The target is a phage gp6-like head-tail connector protein from Ligilactobacillus agilis, and the binder is a 123-residue nanobody. The site spans a helical surface and an adjoining loop.

Target sequence: MVTVEDLKNSLRIDNVEDDKLIQTFINSAESYIKSAVGKQADSLENDDRYKVAVIFLAGMYYQKRAETEVKIPYQIRSIIGQLQAEYQ

Starting nanobody: QVQLQESGGGLVQAGDSLRLSCAASGRTSNILFMGWFRQAPGKEREFVAASVPVAEYNDSVKGRFTISRNNAKNTVYLQMNSLKPEDTAVYYCVALVAVINDDDGDEYVTFYWGQGTQVTVSS

The predicted pose of the binder on its target:
């Protein structure tokens, strides 16, 4: 479970103004990874690789929200591939 | 390569309701979320609502605004009840979309923004 506070700590955010926006980006990142993993996605909640990927993607959405295109790094795609193989 | 078209803005009195619509077209196969931001004169753009499995709302609109989504039409709606003069703003639709770039085969995420629709609430 990735929280708004986890993301704020990762990004060094010290106010509450964007908390709901941050939650939206966490939800988006979770949905993206769970969709890629498939039918056992609900068992991902406590996997550290999943948590790392969620924090990274949500942080990227937040930091880059003014950019036109942002590449998903190979390292994140590799983590998702590992999760797909393990959780089927 | 995604186009967003807002509609439904207008001039209303305090206490009235409005319903905004935003339709996405183009390469819409992997929309991660759709939602709404607003910008009042002289203020920064602020988050209003987003529809991603669980709806999220700015505290200033929670209980008065409801976001809903028709996935088959790639359309998001914002039902705005009990409008206040403080809700006066340009309302922008936003979508976060993941696409594979044809030129390099890599996957990208992109924010697409609508042109905005004016909502004016008179007292």
């Amino acid at each position: 479970m990735v929280t708004v506070e986890d993301l704020k700590n990762s990004l060094r955010i010290d106010n509450v103004e964007d908390d709901k926006l941050i939650q939206t980006f966490i939800n988006s990142a979770e949905s993206y990874i769970k969709s890629a993993v498939g039918k056992q996605a609900d068992s991902l909640e406590n996997d550290d690789r999943y948590k790392v990927a969620v924090i990274f993607l949500a942080g990227m959405y937040y930091q880059k929200r003014a950019e036109t295109e942002v590449k998903i790094p190979y390292q994140i795609r590799s983590i998702i591939g590992q999760l797909q193989a393990e959780y089927q | 390569q995604v186009q967003l078209q807002e509609s439904g803005g207008g001039l209303v009195q305090a206490g009235d309701s409005l319903r905004l619509s935003c339709a996405a077209s183009g390469r819409t196969s992997n929309i991660l979320f759709m939602g709404w931001f607003r910008q009042a004169p002289g203020k920064e753009r602020e988050f209003v609502a987003a529809s991603v499995p669980v709806a999220e709302y700015n505290d200033s609109v929670k209980g008065r605004f409801t976001i809903s989504r028709n996935n088959a039409k790639n359309t998001v709606y914002l039902q705005m009840n009990s409008l206040k003069p403080e809700d006066t703003a340009v309302y922008y639709c936003v979508a976060l979309v993941a696409v594979i770039n044809d030129d390099d085969g890599d996957e990208y995420v992109t924010f697409y923004w609508g042109q905005g629709t004016q909502v004016t609430v008179s007292s």

All structures here are models, and every stated effect on binding comes from calculation rather than experiment. Numbering is sequential along each chain, not by an antibody scheme. Swapped residues belong to the binder, and the residues they contact belong to the target. Each mutant is compared with the parent sequence, the best design up to that point.

## Mutant 1

Phe33 to Leu in CDR1 accompanies Phe111 to His in CDR3. Phe33 rests on the target's Thr24 and Phe25, and Phe111 on Phe25, Tyr61 and Arg65. Once these swaps are introduced, the nanobody is predicted to become a much weaker binder. No reliable pose emerges, so contacts cannot explain the loss.

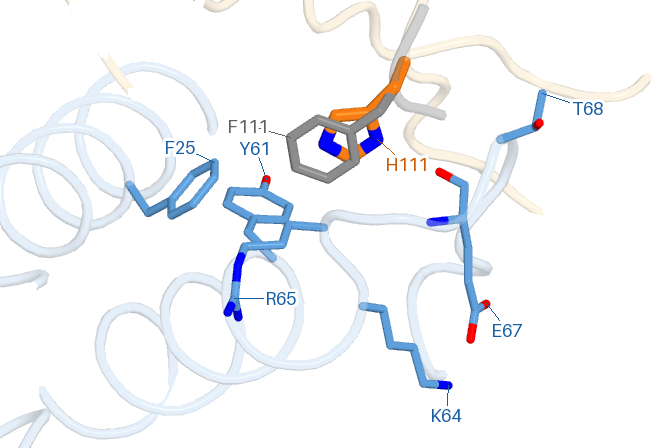
Phe111 to His near Phe25, Tyr61 and Arg65, with the old side chain gray, the new one orange and target residues blue. The close-ups each come from a single predicted structure, whose polar contacts are dashed; the text goes by what most predictions agree on, which may be fewer bonds.

## Mutant 2

Asp59 to Trp in CDR2 joins Tyr108 to Leu in CDR3. Asp59 grazes the target's Lys20, while Tyr108 lies along Glu69, Val70 and Lys71. The change seems to hurt predicted binding. Trp59 finds no stable partner and Leu108 keeps only Lys71, suggesting that a broad ring covers this loop better.

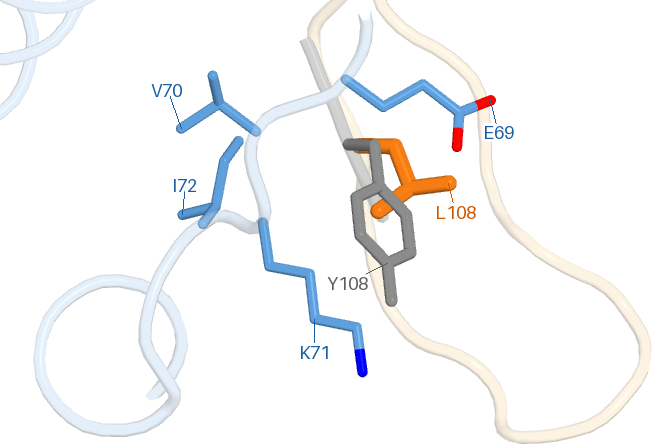
Tyr108 to Leu beside Glu69, Val70 and Lys71.

## Mutant 3

Phe33 to Tyr, over the target's Thr24 and Phe25, comes with Thr110 to Glu in CDR3. Thr110 touches Thr68 and Glu69 and hydrogen-bonds to the Thr68 backbone. In their presence, modelled binding appears diminished. Tyr33 adds a hydrogen bond to Thr24, but Glu110 loses threonine's bond and may be repelled by Glu69.

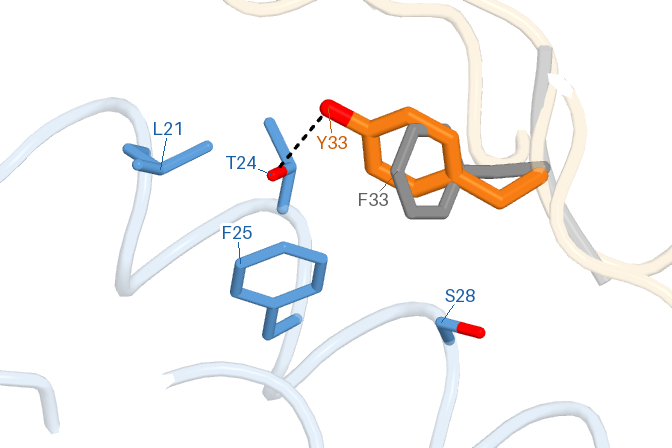
Phe33 to Tyr beside Thr24 and Phe25.

## Mutant 4

Val52 to Ala in CDR2 is paired with Val109 to Phe in CDR3. Val52 touches the target's Asn27, while Val109 contacts Tyr61 and Ile72 and bonds backbone to backbone with Val70. The likely effect is that computed binding gets much stronger, and this becomes the parent sequence. Phe109 keeps the backbone bond and lies against Met60, Tyr61 and Val70, plausibly filling that hydrophobic patch better. Ala52 makes only light contact, though its contribution cannot be separated.

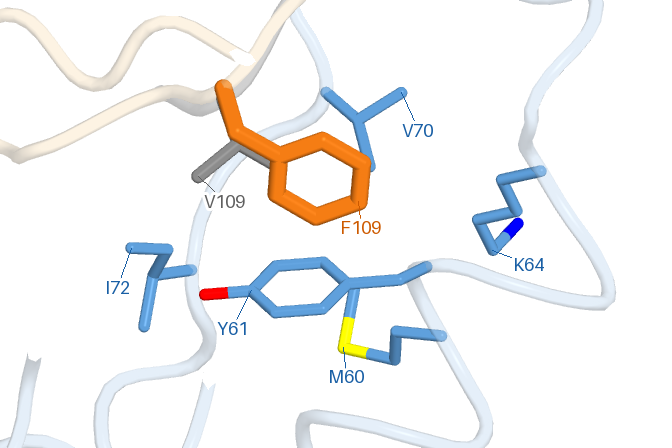
Val109 to Phe among Met60, Tyr61, Val70 and Ile72.

## Mutant 5

Asp59 to Val accompanies Leu96 to Ile in CDR3. Asp59 now forms a salt bridge with the target's Lys20, and Leu96 touches Tyr61. With both introduced, the nanobody is expected to bind far more weakly. Ile96 adds contact with Phe25, but the salt bridge is gone. Either that loss or isoleucine's different branching could be responsible.

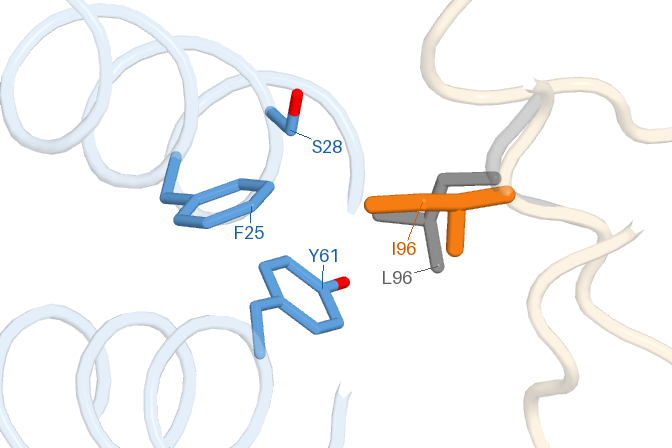
Leu96 to Ile near Phe25 and Tyr61.

## Mutant 6

Val54 to Gln in CDR2 joins Ala98 to Val in CDR3. The old residues only brush the target's Asn27 and Tyr32, respectively. The change seems to help predicted binding, and both swaps carry forward. Gln54 settles against Asn27, a suitably polar partner, and Val98 reaches Tyr32 and Ile72. Each may close a small gap.

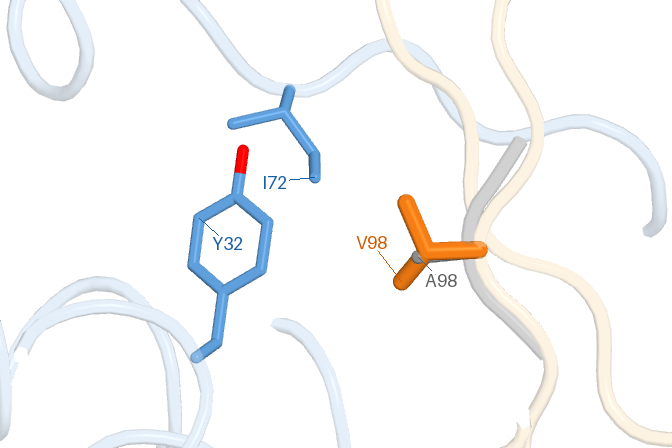
Ala98 to Val beside Tyr32 and Ile72.

## Mutant 7

Phe33 to Trp, over the target's Thr24 and Phe25, comes with Gly105 to Leu in CDR3, where glycine skims Arg77. With these present, computed binding appears reduced. Trp33 hydrogen-bonds to Thr24, but Leu105 has no lasting contact. The binder's Gln54 leaves Asn27 and its Val98 leaves Ile72, so the added bulk may shift the fit.

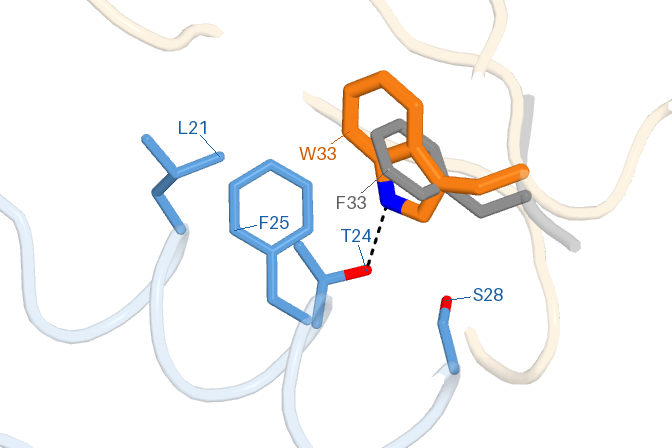
Phe33 to Trp near Leu21, Thr24 and Phe25.

## Mutant 8

Phe109 to Ser and Phe111 to Asp replace rings that together cover the target's Phe25, Met60, Tyr61, Arg65 and Val70. The likely effect is much weaker modelled binding. Ser109 keeps Tyr61 and the backbone bond, while Asp111 touches only Arg65. Small polar groups probably leave too much hydrophobic surface uncovered.

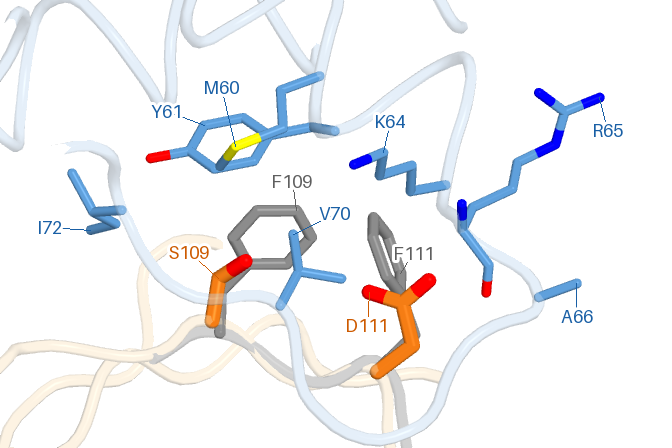
Phe109 to Ser and Phe111 to Asp near Met60, Tyr61, Arg65 and Val70.

## Mutant 9

Ala52 to Thr is combined with Phe109 to Leu. Ala52 lightly touches the target's Thr24, Asn27 and Ser28, and Phe109 covers Met60, Tyr61 and Val70. Once these are introduced, the nanobody becomes a much weaker binder in the model. Thr52 meets Asn27, Leu109 trades side-chain contact with Val70 for Ile72, and the binder's Gln54 loses Asn27. Crowding in CDR2 and poorer filling at 109 are both plausible.

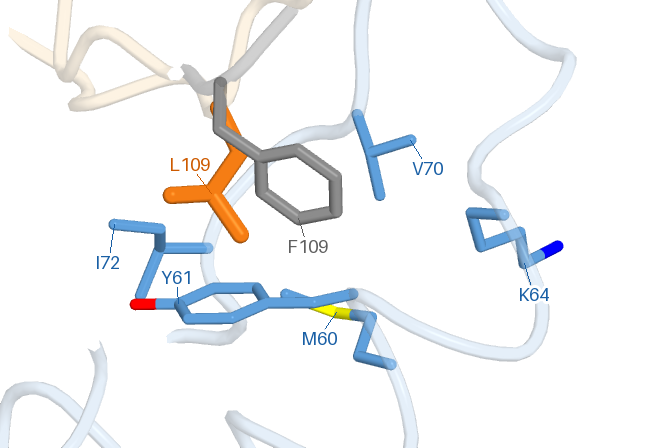
Phe109 to Leu among Met60, Tyr61, Val70 and Ile72.

## Mutant 10

Glu56 to Tyr in CDR2 joins Glu107 to Phe in CDR3. Glu56 touches the target's Gln23, while Glu107 hydrogen-bonds to Tyr32 and the Ile72 backbone and forms a salt bridge with Arg77. The change seems to hurt predicted binding badly. Tyr56 gains a hydrogen bond to Asn27, and Phe107 lies against Tyr32, Ile72 and Arg77. This packing may not repay the loss of Glu107's side-chain bonds.

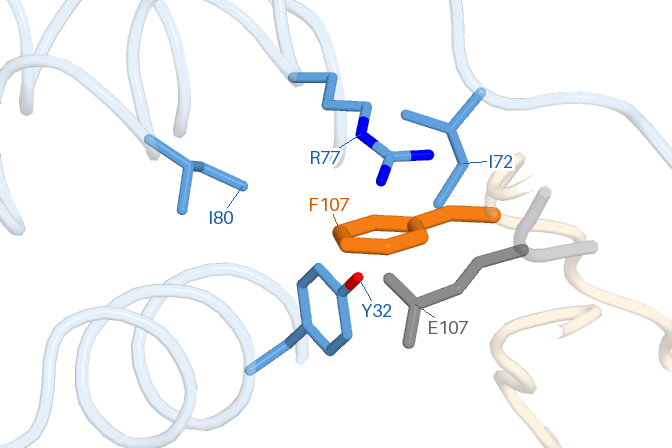
Glu107 to Phe near Tyr32, Ile72 and Arg77.

## Mutant 11

Phe33 to Met accompanies Asn58 to Ala in CDR2. Phe33 rests on the target's Thr24 and Phe25, whereas Asn58 has no consistent partner. In their presence, computed binding appears enhanced, making this the parent sequence. Met33 only grazes Thr24, Phe25 and Ser28, and Ala58 makes no steady contact, but the binder's Ala52 now sits against Asn27 and Ser28. Flexible methionine may let CDR2 settle closer, although neither swap is tested alone.

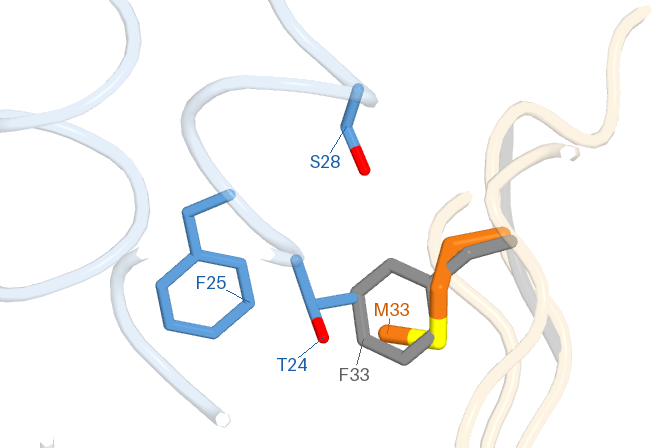
Phe33 to Met beside Thr24, Phe25 and Ser28.

## Mutant 12

Ala50 to Asp in CDR2 comes with Phe111 to Tyr. Ala50 sits on the target's Thr24, and Phe111 on Phe25, Tyr61 and Arg65. The likely effect is far weaker predicted binding. The model yields no dependable pose, so a cost of burying the new charge or hydroxyl remains conjecture.

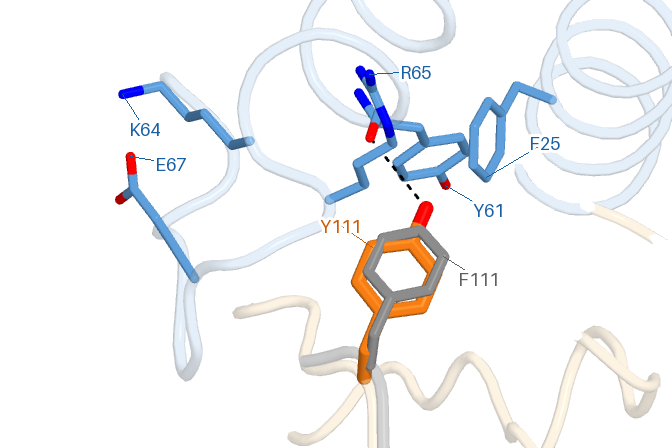
Phe111 to Tyr near Phe25, Tyr61 and Arg65.

## Mutant 13

Tyr57 to Phe in CDR2 joins Phe111 to Trp. Tyr57 brushes the target's Lys20, and Phe111 contacts Phe25, Tyr61 and Arg65. With both introduced, the nanobody is predicted to become a weaker binder. Phe57 still brushes Lys20, but Trp111 loses Tyr61, perhaps because the larger ring sits differently.

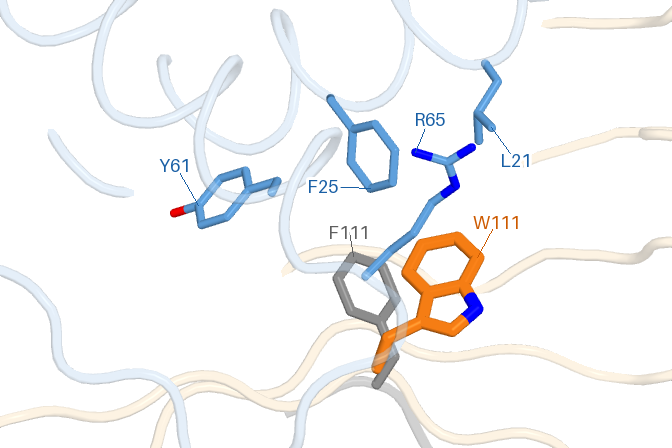
Phe111 to Trp near Phe25, Tyr61 and Arg65.

## Mutant 14

Thr110 to Val is paired with Phe111 to Arg. Thr110 now hydrogen-bonds to the target's Glu69 backbone, while Phe111 contacts Phe25, Tyr61 and Arg65. The change seems to hurt modelled binding severely. Val110 lacks the bonding hydroxyl, and Arg111 leaves both aromatic partners, bonding instead to the Arg65 and Thr68 backbones. Either loss could matter.

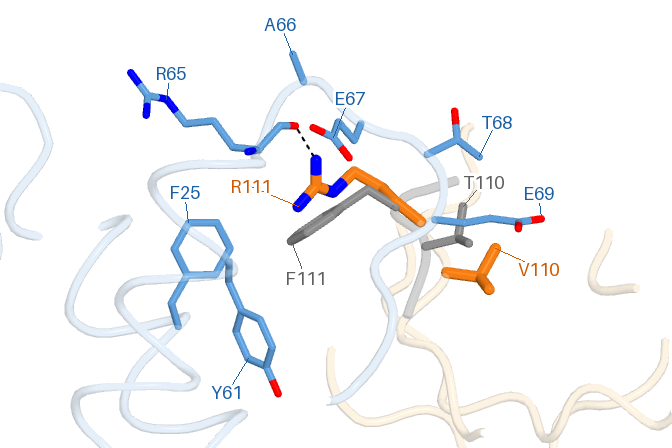
Thr110 to Val and Phe111 to Arg near Tyr61, Arg65, Thr68 and Glu69.

## Mutant 15

Glu56 to Asn and Tyr57 to Arg alter neighbours that touch the target's Gln23 and graze Lys20, respectively. With these present, predicted binding appears greatly diminished. Neither new residue holds a contact, and the binder's Ala52 and Gln54 also disengage. The more positive CDR2 may be unfavourable near Lys20.

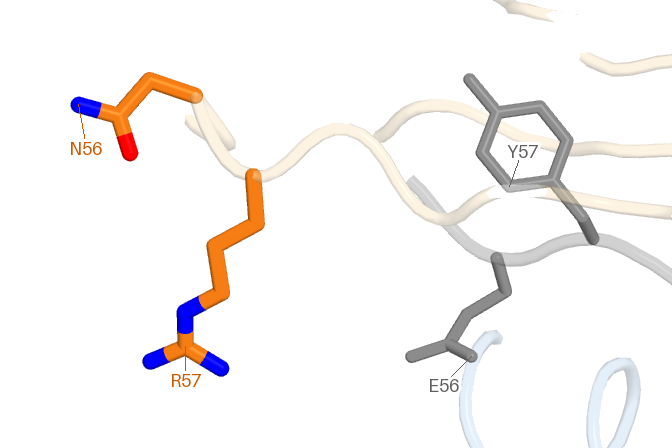
Glu56 to Asn and Tyr57 to Arg, with the old binder overlaid on the new pose and no target residue near enough to draw.

## Mutant 16

Phe109 to Leu and Phe111 to Leu replace the rings flanking the target's Tyr61. The likely effect is much weaker computed binding. Leu109 contacts Tyr61 and Ile72 but no longer packs against Met60 or Val70, and Leu111 makes only a backbone bond to Thr68. Hydrophobicity alone seems insufficient for this pair of positions.

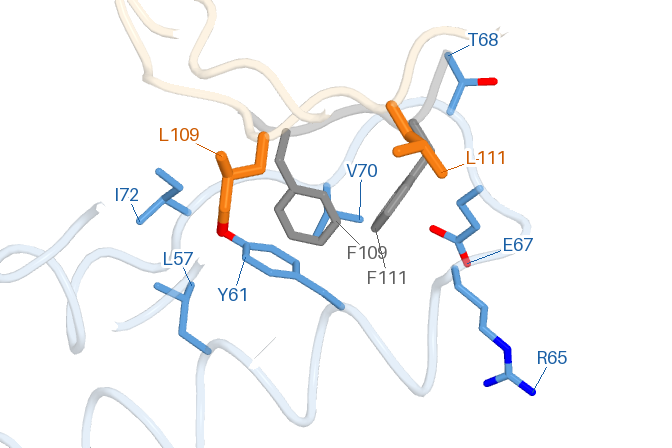
Phe109 to Leu and Phe111 to Leu near Tyr61, Arg65, Val70 and Ile72.

## Mutant 17

Ala52 to Thr and Phe109 to Leu recur in the newer parent sequence, where Ala52 contacts the target's Asn27 and Ser28, and Phe109 covers Met60, Tyr61 and Val70. Once they are introduced, expected binding is far weaker. Thr52 loses Ser28, and Leu109 shifts toward Ile72. All three mutants carrying Leu109 fare badly, which casts suspicion on it without isolating it.

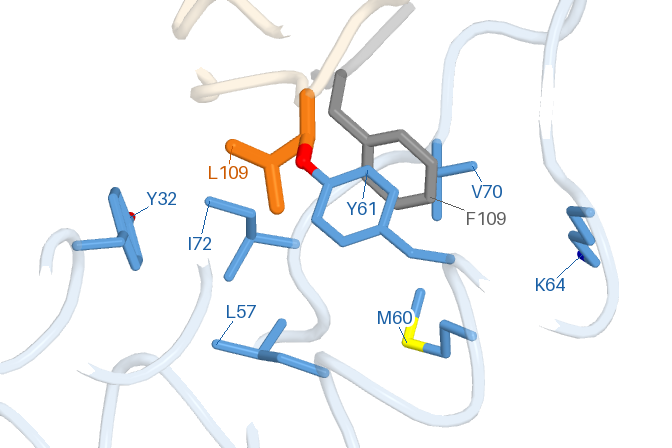
Phe109 to Leu near Met60, Tyr61, Val70 and Ile72.

## Mutant 18

Asp59 to Glu accompanies Phe111 to Leu. Asp59 here only skims the target's Lys20, and Phe111 contacts Phe25, Tyr61 and Arg65. The change seems to do essentially nothing to predicted binding, and the parent sequence stays. Glu59 preserves the charge, while Leu111 merely grazes Arg65. The binder's Leu32 and Leu96 pick up Tyr61 and Phe25, possibly compensating. This suggests that mutant 16 suffers mainly from losing Phe109.

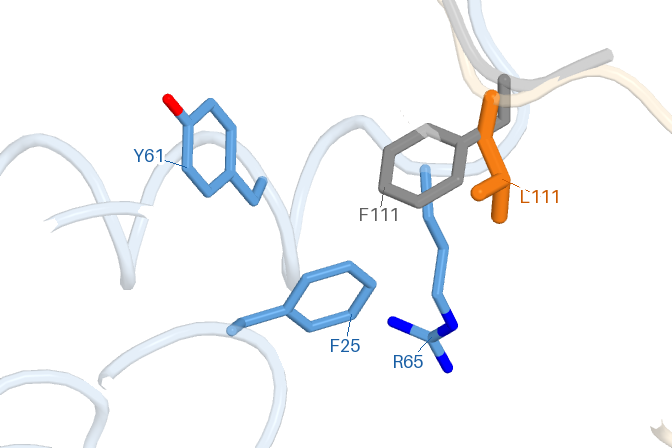
Phe111 to Leu near Phe25, Tyr61 and Arg65.

## Mutant 19

Ala50 to Ser joins Ala52 to Leu. Ala50 rests on the target's Thr24, and Ala52 on Asn27 and Ser28. In their presence, modelled binding appears diminished. Ser50 adds a hydrogen bond to Thr24, but Leu52 only brushes Ser28, perhaps being too bulky to sit against the helix.

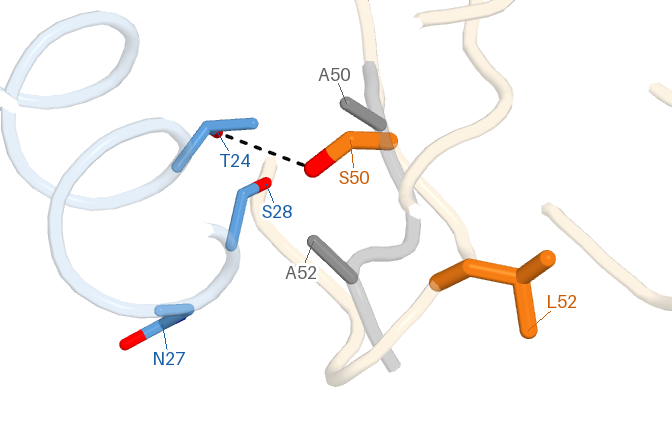
Ala50 to Ser and Ala52 to Leu beside Thr24, Asn27 and Ser28.

## The final design and the target's preferences

Mutant 11 is the best overall, with a confidently modelled interface and much stronger predicted binding than the start. It carries Phe33 to Met, Val52 to Ala, Val54 to Gln, Asn58 to Ala, Ala98 to Val and Val109 to Phe.

Final sequence: QVQLQESGGGLVQAGDSLRLSCAASGRTSNILMMGWFRQAPGKEREFVAASAPQAEYADSVKGRFTISRNNAKNTVYLQMNSLKPEDTAVYYCVALVVVINDDDGDEYFTFYWGQGTQVTVSS

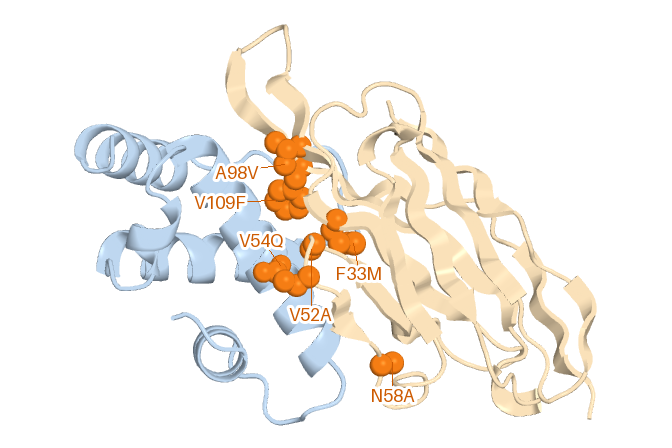
The final complex, with the target pale blue, the binder pale orange and side chains differing from the start as orange spheres.

Because swaps come in pairs, individual preferences are inferences. The predictions favor a CDR3 lying along the target's loop, with backbone bonds to Val70 and Ile72. The binder's Phe109 covers Met60, Tyr61 and Val70, flanked by aromatic Tyr108 and hydrogen-bonding Thr110. Acidic Asp106 and Glu107 face the target's Lys71 and Arg77, and Val98 adds hydrophobic contact with Tyr32 and Ile72. Position 111 suits phenylalanine and can tolerate leucine.

Against the target's helix from Lys20 to Ser28, the predictions favor small alanines at binder positions 50 and 52, polar Gln54, flexible Met33 and acidic residues at 56 and 59, while framework Phe37 and Phe47 cover Leu21. They disfavor smaller residues at 109, polar, charged or oversized groups at 111, larger rings at 33, bulk at 52 and an acid at 110. An added hydrogen bond does not by itself ensure better predicted binding.